# Nanobody mutations against a DUF4314 domain-containing protein

The target is a DUF4314 domain-containing protein from Eubacteriales.

Target sequence: MGFPKRKIVEKIRKDYPVGCEVVLDRMEDVQAPPVGTHGTVKSVDDTGSIKVAWRTGGSLRVVYGEDACHRIDTDAIVKEFLDGYGKTQAGGSCPRCGSPMPHLEHHAVSRRAHLIVCDLCGTEEALEDAGMSEKKPLFTWEAWKERGK

Starting nanobody, numbered sequentially along the chain: QVQLQESGGGLVQPGGSLRLSCAASGFDIRGYAVGWFRQAPGKEREFVAASYTAAGITNYADSVKGRFTISTDNAKNTVYLQMNSLNSGDTAVYYCAAVDLDFVVKNPDSVEFYWGQGTQVTVSS

Structure prediction before any mutation:
Amino acid sequence: MGFPKRKIVEKIRKDYPVGCEVVLDRMEDVQAPPVGTHGTVKSVDDTGSIKVAWRTGGSLRVVYGEDACHRIDTDAIVKEFLDGYGKTQAGGSCPRCGSPMPHLEHHAVSRRAHLIVCDLCGTEEALEDAGMSEKKPLFTWEAWKERGK
Amino acid sequence: QVQLQESGGGLVQPGGSLRLSCAASGFDIRGYAVGWFRQAPGKEREFVAASYTAAGITNYADSVKGRFTISTDNAKNTVYLQMNSLNSGDTAVYYCAAVDLDFVVKNPDSVEFYWGQGTQVTVSS
């Protein structure tokens, strides 16, 4: 099995950004998670293989040309997580950017989920809504990336 | 009462540079998100760059990152767009825009833009 051309690797990186959710379609490995297992993309390497943190544990790669996966609606899944995060949110770090937020009462209510973000992130969300910034995908939020750690 | 006046557009060769200016009156640009949009014939208006100095934020569209620089001169109440390494894809009418971000925060269902009249940029060899 040869490695894909650079153009193909670049397309895979575009199609499977870090933090997005995938479902395993095929992996013939005795240690593979079951077909249908969900996981979060951690990286795409220069060989086009996708490193995934599987819900069952483990991090077996989806190897280009041998294995298969597909993306699922990441925004809905991440929003459900963030809404849950917000129910018990305490001072600490901003769920969007990771910046210090020692007290919640002096910070912004997010436009994306039912939780508090730092003032800068609240401003950035307002700019996104005004069309003066590209929207930050929910799967790039620090709380999502750091979940389970 | 709010007025935005663009200037500095023109005809330029590929690889060339232009600096657009947007003079604001009727409000203090420090309290607003200010920026640039552009529209080529037959296309939708697209975001180019924005600045919100109260929070130290500058944003750029991917297509212009590294080539365009937005800046402000608060004493002149003026917003600038320095455009370098221009190519034919940059040909458009460029519009200055301002948004009262405090109003947007307090009224999330309502975004009110103030627009300039536009200035034509044409990149042609």

All structures and binding outcomes here are computed predictions, with no affinity measurements behind them.

## Design 1: p.Ala33Val

The effect of p.Ala33Val on predicted binding is a probable large impairment. In the starting design, Ala33 of CDR1 only grazes the target's Leu127 and Met132. With valine, the model finds no reliable placement for the binder, so there are no new contacts to compare. A branched side chain may be too bulky here. The starting design remains the current lead.

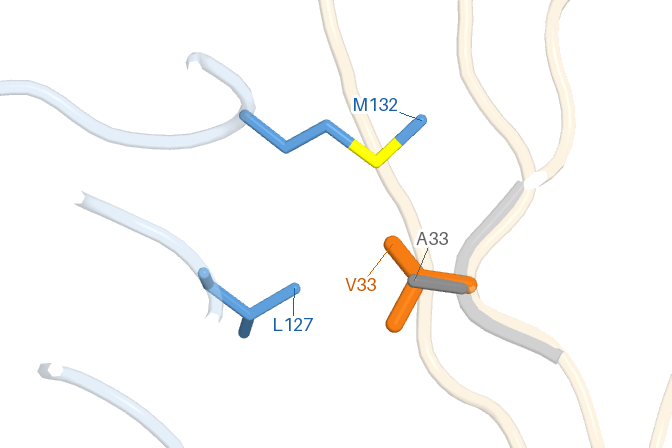
Close-up of p.Ala33Val overlaid on the earlier pose, with the old side chain gray, the new one orange and target Leu127 and Met132 blue. Here and below, any dashes link polar atoms that lie close in one sampled model; the text counts only contacts that most of the models share.

## Design 2: p.Asn59Leu

With p.Asn59Leu, the binder likely ranks below the current lead. Asn59 in CDR2 hydrogen-bonds to the target's Ser133 and to the backbone of its Met132. Leucine still rests against Ser133, but its hydrocarbon side chain can form neither bond, which plausibly explains the decline. Binder Phe47 also loses target Ser133, while binder Val111 picks up target Asp129.

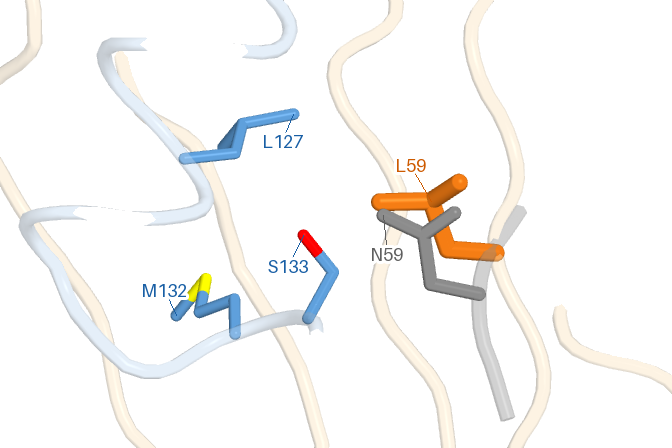
Close-up of p.Asn59Leu with target Leu127, Met132 and Ser133.

## Design 3: p.Ala33Thr/p.Ala50Gly

Judged against the current lead, the p.Ala33Thr/p.Ala50Gly variant's predicted hold on the target is looser. Thr33 makes fuller contact with target Leu127 and Met132 than alanine does, but Gly50 in CDR2 lacks the methyl group that lies against Met132. Hydrogen bonds from binder Asn59 to target Met132 and from the binder's Val104 backbone to target Arg111 disappear, although Val104 gains target Ala130. Neither mutation can be blamed separately.

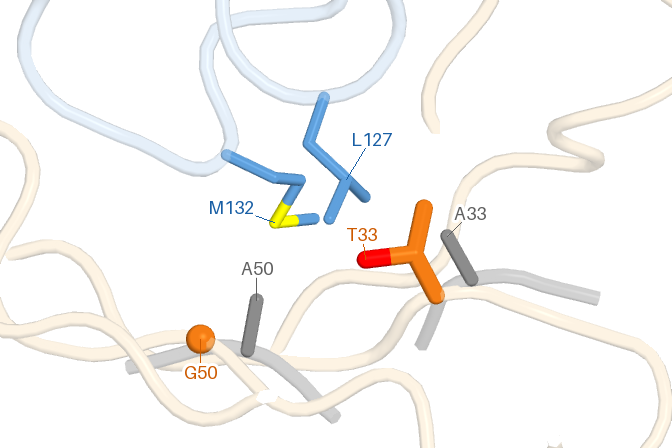
Close-up of p.Ala33Thr/p.Ala50Gly with target Leu127 and Met132.

## Design 4: p.Val104Ala

With p.Val104Ala installed, the nanobody is expected to prove a superior binder. This CDR3 position hydrogen-bonds to target Arg111 through its backbone, both before and after the change. The gains lie further along the loop: binder Val105 meets target Thr123, binder Pro108 meets target Val109, and the binder's Ser110 backbone bonds to Arg111.

The smaller side chain may let CDR3 settle closer. There are costs, as binder Phe47 and Ile57 lose target Ser133 and Thr123 respectively, and binder Asn59 gives up its bond to Ser133. This design becomes the current lead.

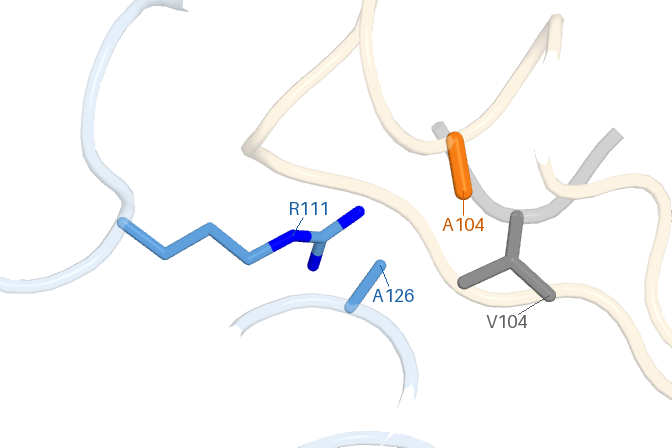
Close-up of p.Val104Ala with target Arg111 and Ala126.

## Design 5: p.Ile29Val

Relative to the current lead, p.Ile29Val leaves the predicted association with the target about the same. Neither isoleucine nor valine at this CDR1 position keeps a persistent contact with the target, so trimming one carbon seems to matter little. The mutation is not kept.

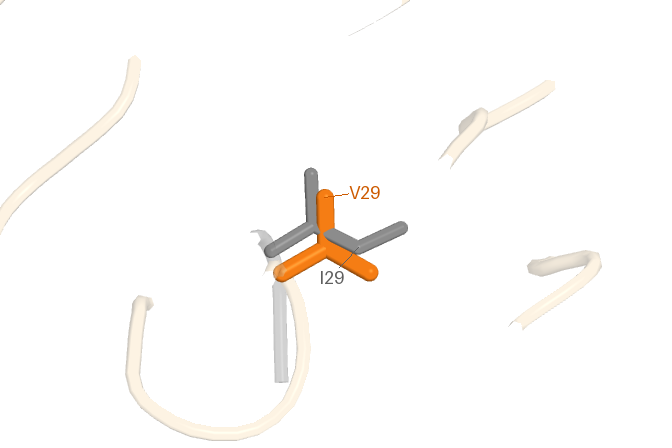
Close-up of p.Ile29Val, with no target residue near enough to draw.

## Design 6: p.Leu101Arg

For p.Leu101Arg, the prediction is a probable severe impairment of binding. Leu101 in CDR3 covers Ala126 and Leu127, a nonpolar patch on a target helix. Arginine leaves that patch to touch and hydrogen-bond to target Thr123, while binder Val105 and Pro108 lose their hold on target Thr123 and Val109. Binder Asn59, Val99 and Phe113 gain contacts around target Met132 and Ser133, but these apparently cannot offset putting a charge in place of hydrophobic cover.

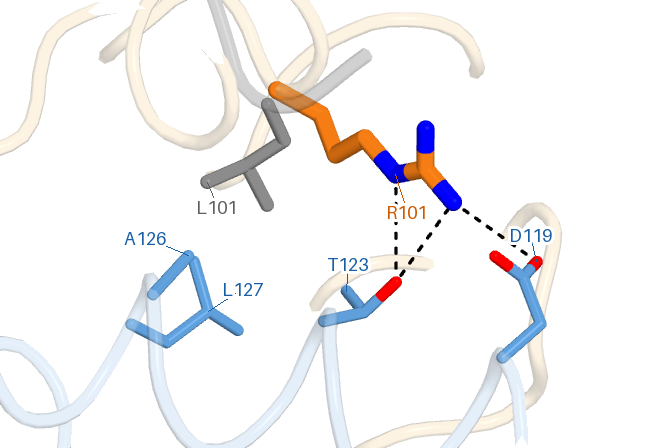
Close-up of p.Leu101Arg with target Asp119, Thr123, Ala126 and Leu127.

## Design 7: p.Ala97Phe

With p.Ala97Phe, the binder likely ranks far below the current lead. Ala97, at the base of CDR3, sits just within reach of target Met132. The phenylalanine variant yields no dependable model of the complex. One possible reason is that the ring takes up space Met132 needs.

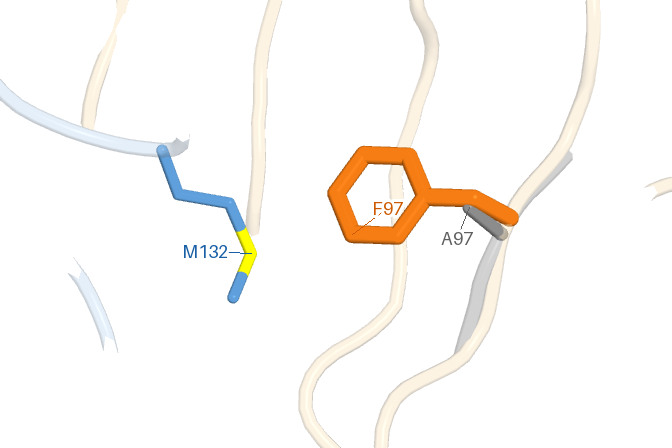
Close-up of p.Ala97Phe with target Met132.

## Design 8: p.Ala50Leu/p.Ala104Ile

Compared with the current lead, the p.Ala50Leu/p.Ala104Ile variant's computed hold on the target is much looser. In the lead, Ala50 lies against target Met132 and the Ala104 backbone bonds to target Arg111. With both enlarged, the binder cannot be placed with confidence. Crowding at either site is plausible, and would fit the preference for alanine over valine at 104, but the two effects cannot be separated.

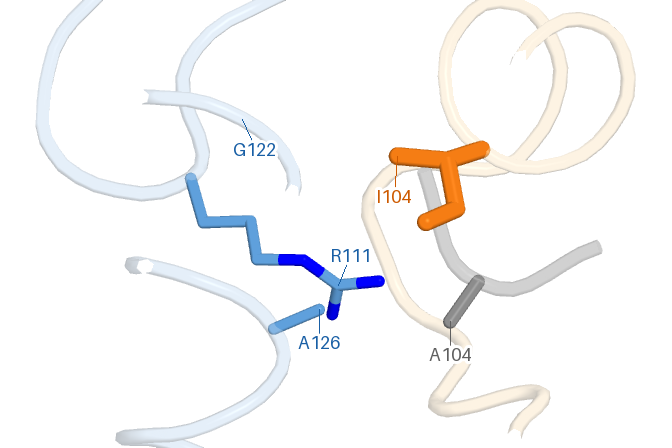
Close-up of p.Ala104Ile with target Arg111, Gly122 and Ala126.

## Design 9: p.Tyr52Phe

Carrying p.Tyr52Phe, the nanobody is predicted to be a roughly equivalent binder. Either ring at this CDR2 position leans on target Thr123, which suggests the tyrosine hydroxyl is dispensable. Elsewhere, the binder's Asn107 backbone gains a hydrogen bond to target Arg111, and binder Leu101 slips off target Ala126. The lead keeps Tyr52.

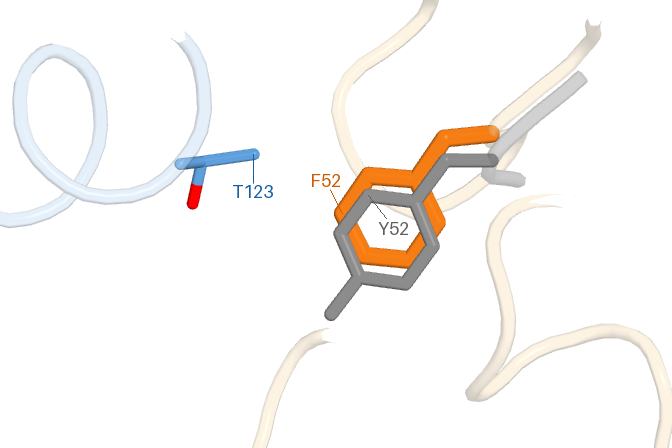
Close-up of p.Tyr52Phe with target Thr123.

## Design 10: p.Val99Trp

Against the current lead, p.Val99Trp greatly weakens the modelled association with the target. Val99 in CDR3 only brushes target Ala130 and Met132, whereas tryptophan presses against target Ala126 and Ala130. Binder Leu101 gains target Thr123, but the far side of the loop suffers: Pro108 leaves target Val109, Ser110 loses its bond to target Arg111, and Val111 leaves target Asp129. The large indole probably makes its own contacts by displacing its neighbours.

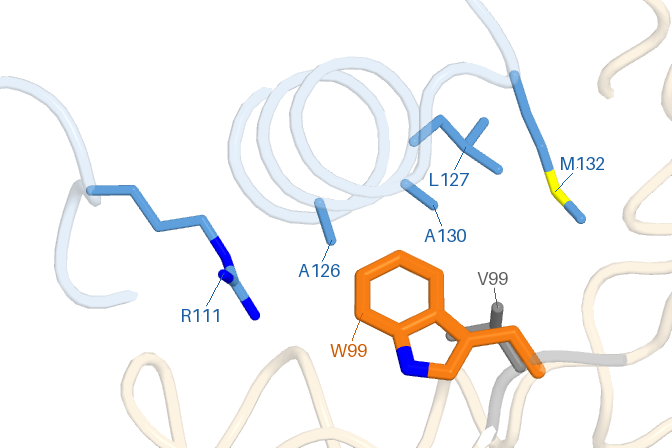
Close-up of p.Val99Trp with target Arg111, Ala126, Leu127, Ala130 and Met132.

## Design 11: p.Leu101Ala/p.Pro108Arg

The computed verdict on p.Leu101Ala/p.Pro108Arg is a probable impairment. Both CDR3 positions give up contacts. Ala101 no longer reaches target Ala126 and Leu127. Pro108 nestles against target Val109 and Arg111 and bonds to the latter through its backbone, whereas Arg108 merely skims Arg111, perhaps repelled by the like charge. Binder Val111 also loses target Asp129, while binder Asn59 regains contact with target Ser133. Either mutation, or both, could be responsible.

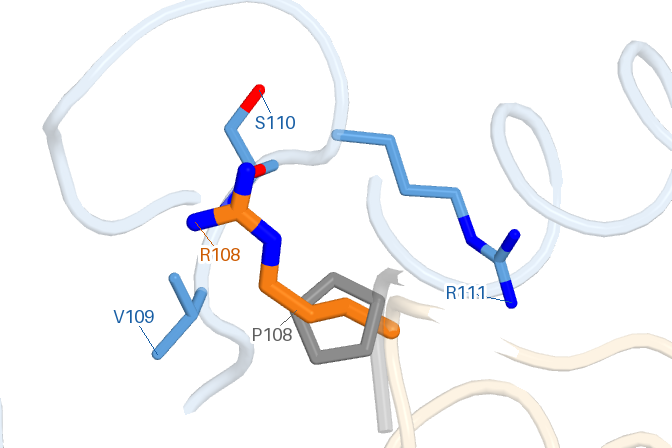
Close-up of p.Pro108Arg with target Val109, Ser110 and Arg111.

## Design 12: p.Ala97Glu

With p.Ala97Glu, the binder likely falls behind the current lead. Glutamate makes fuller contact with target Met132 than alanine does, but puts a carboxylate beside a nonpolar side chain, where shedding water is probably costly. Binder Val111 loses target Ala130. An unfavorable approach between binder Asp62 and target Glu134 also disappears, without rescuing the design. As with phenylalanine, a larger residue at 97 fares worse.

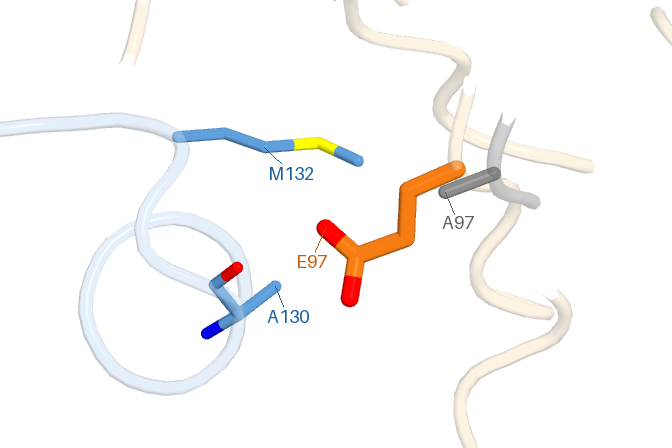
Close-up of p.Ala97Glu with target Ala130 and Met132.

## Design 13: p.Ser110Thr

Judged against the current lead, the p.Ser110Thr variant's predicted hold is neither clearly firmer nor looser. This CDR3 residue bonds to target Arg111 through its backbone, and threonine preserves that bond. The added methyl group appears to contribute little, and Ser110 stays.

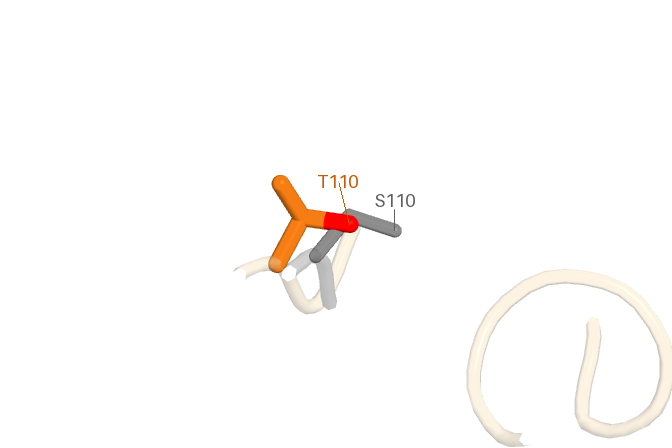
Close-up of p.Ser110Thr, with no target residue close enough to be shown.

## Design 14: p.Phe113Leu

With p.Phe113Leu in place, the nanobody is expected to be a superior binder. Leucine, late in CDR3, keeps the contact that phenylalanine makes with target Ala130, and binder Val99 now sits snugly against target Met132. A smaller, more flexible hydrophobe may let the neighbouring side chains fit together better. This design becomes the current lead, carrying Ala104 and Leu113.

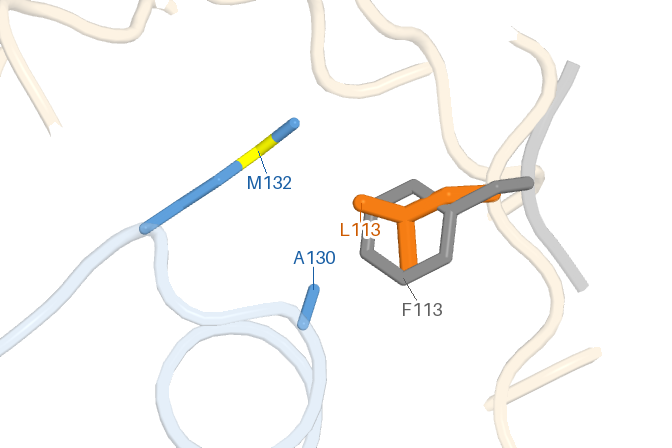
Close-up of p.Phe113Leu with target Ala130 and Met132.

## Design 15: p.Leu101Ile/p.Pro108Ile

Relative to the current lead, p.Leu101Ile/p.Pro108Ile strengthens the predicted association with the target. Ile101 stays on target Leu127 and trades Ala126 for Thr123. Ile108 keeps proline's contact with target Val109 and its backbone bond to target Arg111, and also lies against Arg111, whose long side chain offers some nonpolar surface.

Hydrophobic residues seem to suit both sites, in contrast to the alanine and arginines tried earlier, though neither mutation can take the credit alone. Both join the current lead.

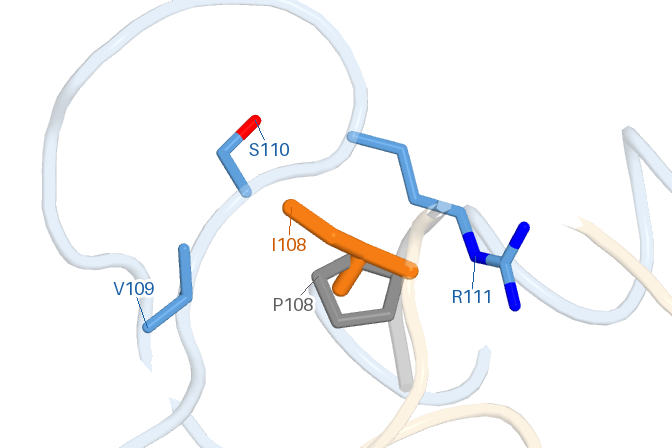
Close-up of p.Pro108Ile with target Val109, Ser110 and Arg111.

## Design 16: p.Asn59Thr/p.Val105Asp

For p.Asn59Thr/p.Val105Asp, the model indicates a probable impairment of binding. Thr59 preserves the hydrogen bond to the target's Met132 backbone. Val105 in CDR3 lightly touches target Ala108, Arg111, Gly122, Thr123 and Ala126, and aspartate exchanges this for a hydrogen bond to Thr123. Binder Ile57 gains target Leu120, but binder Ser110 loses its bond to Arg111. A charge in these largely nonpolar surroundings may be the problem, although a cost from Thr59 cannot be excluded.

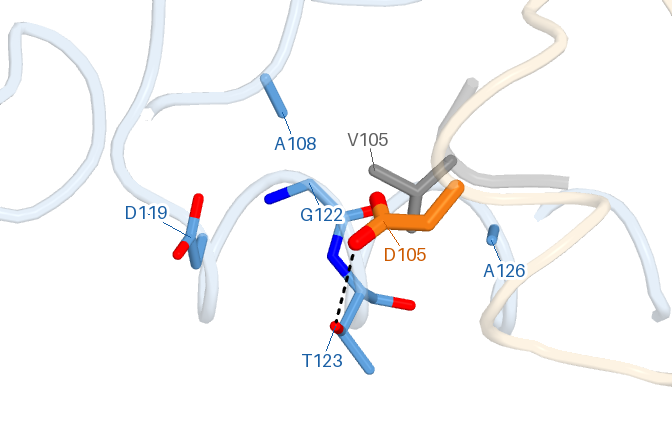
Close-up of p.Val105Asp with target Ala108, Asp119, Gly122, Thr123 and Ala126.

## Design 17: p.Val34Ile/p.Ala97Arg

With p.Val34Ile/p.Ala97Arg, the binder likely ranks below the current lead. Position 34 in CDR1 stays at the fringe of target Met132 with either residue. Arg97 lies along Met132 and hydrogen-bonds to the target's Ala130 backbone, and binder Val99 gains contact with Ala130. These added contacts do not explain the decline. It agrees with the other enlargements at 97, but Ile34 may also contribute.

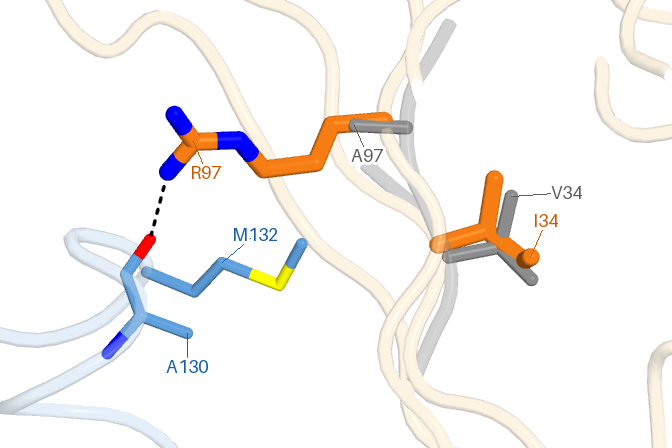
Close-up of p.Val34Ile/p.Ala97Arg with target Ala130 and Met132.

## Design 18: p.Ala50Ser

Set beside the current lead, the p.Ala50Ser variant's predicted hold on the target is about equally firm. Serine retains alanine's contact with target Met132 and adds a hydrogen bond to its backbone, while binder Asn59 regains contact with target Ser133. The new bond may only repay the cost of removing water from the hydroxyl. The lead keeps Ala50.

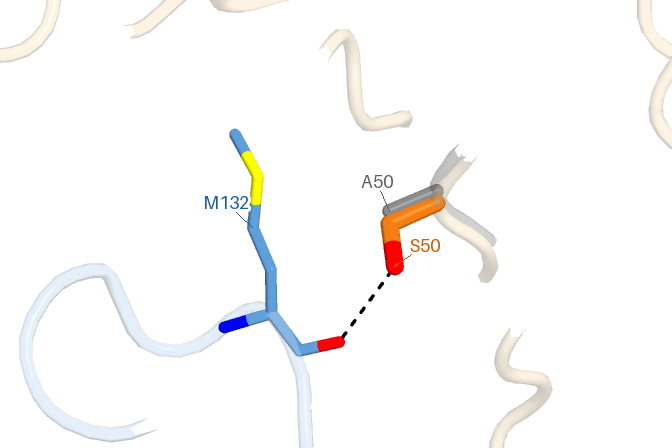
Close-up of p.Ala50Ser with target Met132.

## The final design

The best design overall is Design 15, which carries p.Leu101Ile/p.Val104Ala/p.Pro108Ile/p.Phe113Leu, all in CDR3. It is predicted to bind far better than the starting nanobody, and its interface is modelled with confidence.

Final sequence: QVQLQESGGGLVQPGGSLRLSCAASGFDIRGYAVGWFRQAPGKEREFVAASYTAAGITNYADSVKGRFTISTDNAKNTVYLQMNSLNSGDTAVYYCAAVDIDFAVKNIDSVELYWGQGTQVTVSS

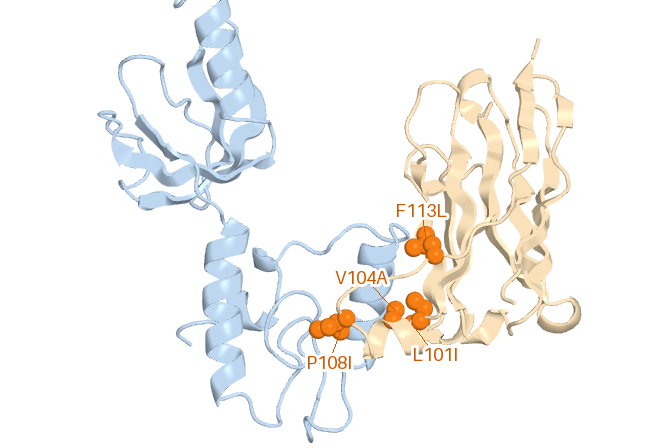
The whole final complex, with the target pale blue, the binder pale orange and the side chains that differ from the start as orange spheres.

## What this target wants from a binder

The predictions favor a close hydrophobic fit around the target's Met132, supplied by binder Phe37, Phe47, Ala50 and Val99, with binder Asn59 hydrogen-bonding to the Met132 backbone. Position 59 appears to need a side chain able to make that bond. Nearby, small residues are preferred: alanine at 33 and 97, alanine or serine at 50, and valine over tryptophan at 99.

Along the target helix, the models favor nonpolar cover. Binder Ile57 and Ile101 meet target Leu127, and Ile101 and an aromatic ring at 52 meet target Thr123. Binder Val111 and Leu113 meet target Ala130, with leucine preferred to phenylalanine at 113.

The target's Arg111 is held through the binder's backbone at 104, 108 and 110. The best predictions have alanine at 104, a hydrophobe at 108 against target Val109, and serine or threonine at 110.

The changes to avoid are added bulk around Met132 and new charges on the nonpolar face. Every design with a charged residue introduced at binder position 97, 101, 105 or 108 is predicted to bind worse, even when it gains a hydrogen bond, though several also carry a second mutation. A new contact seems to help only when its chemistry suits the site and the rest of CDR3 stays seated.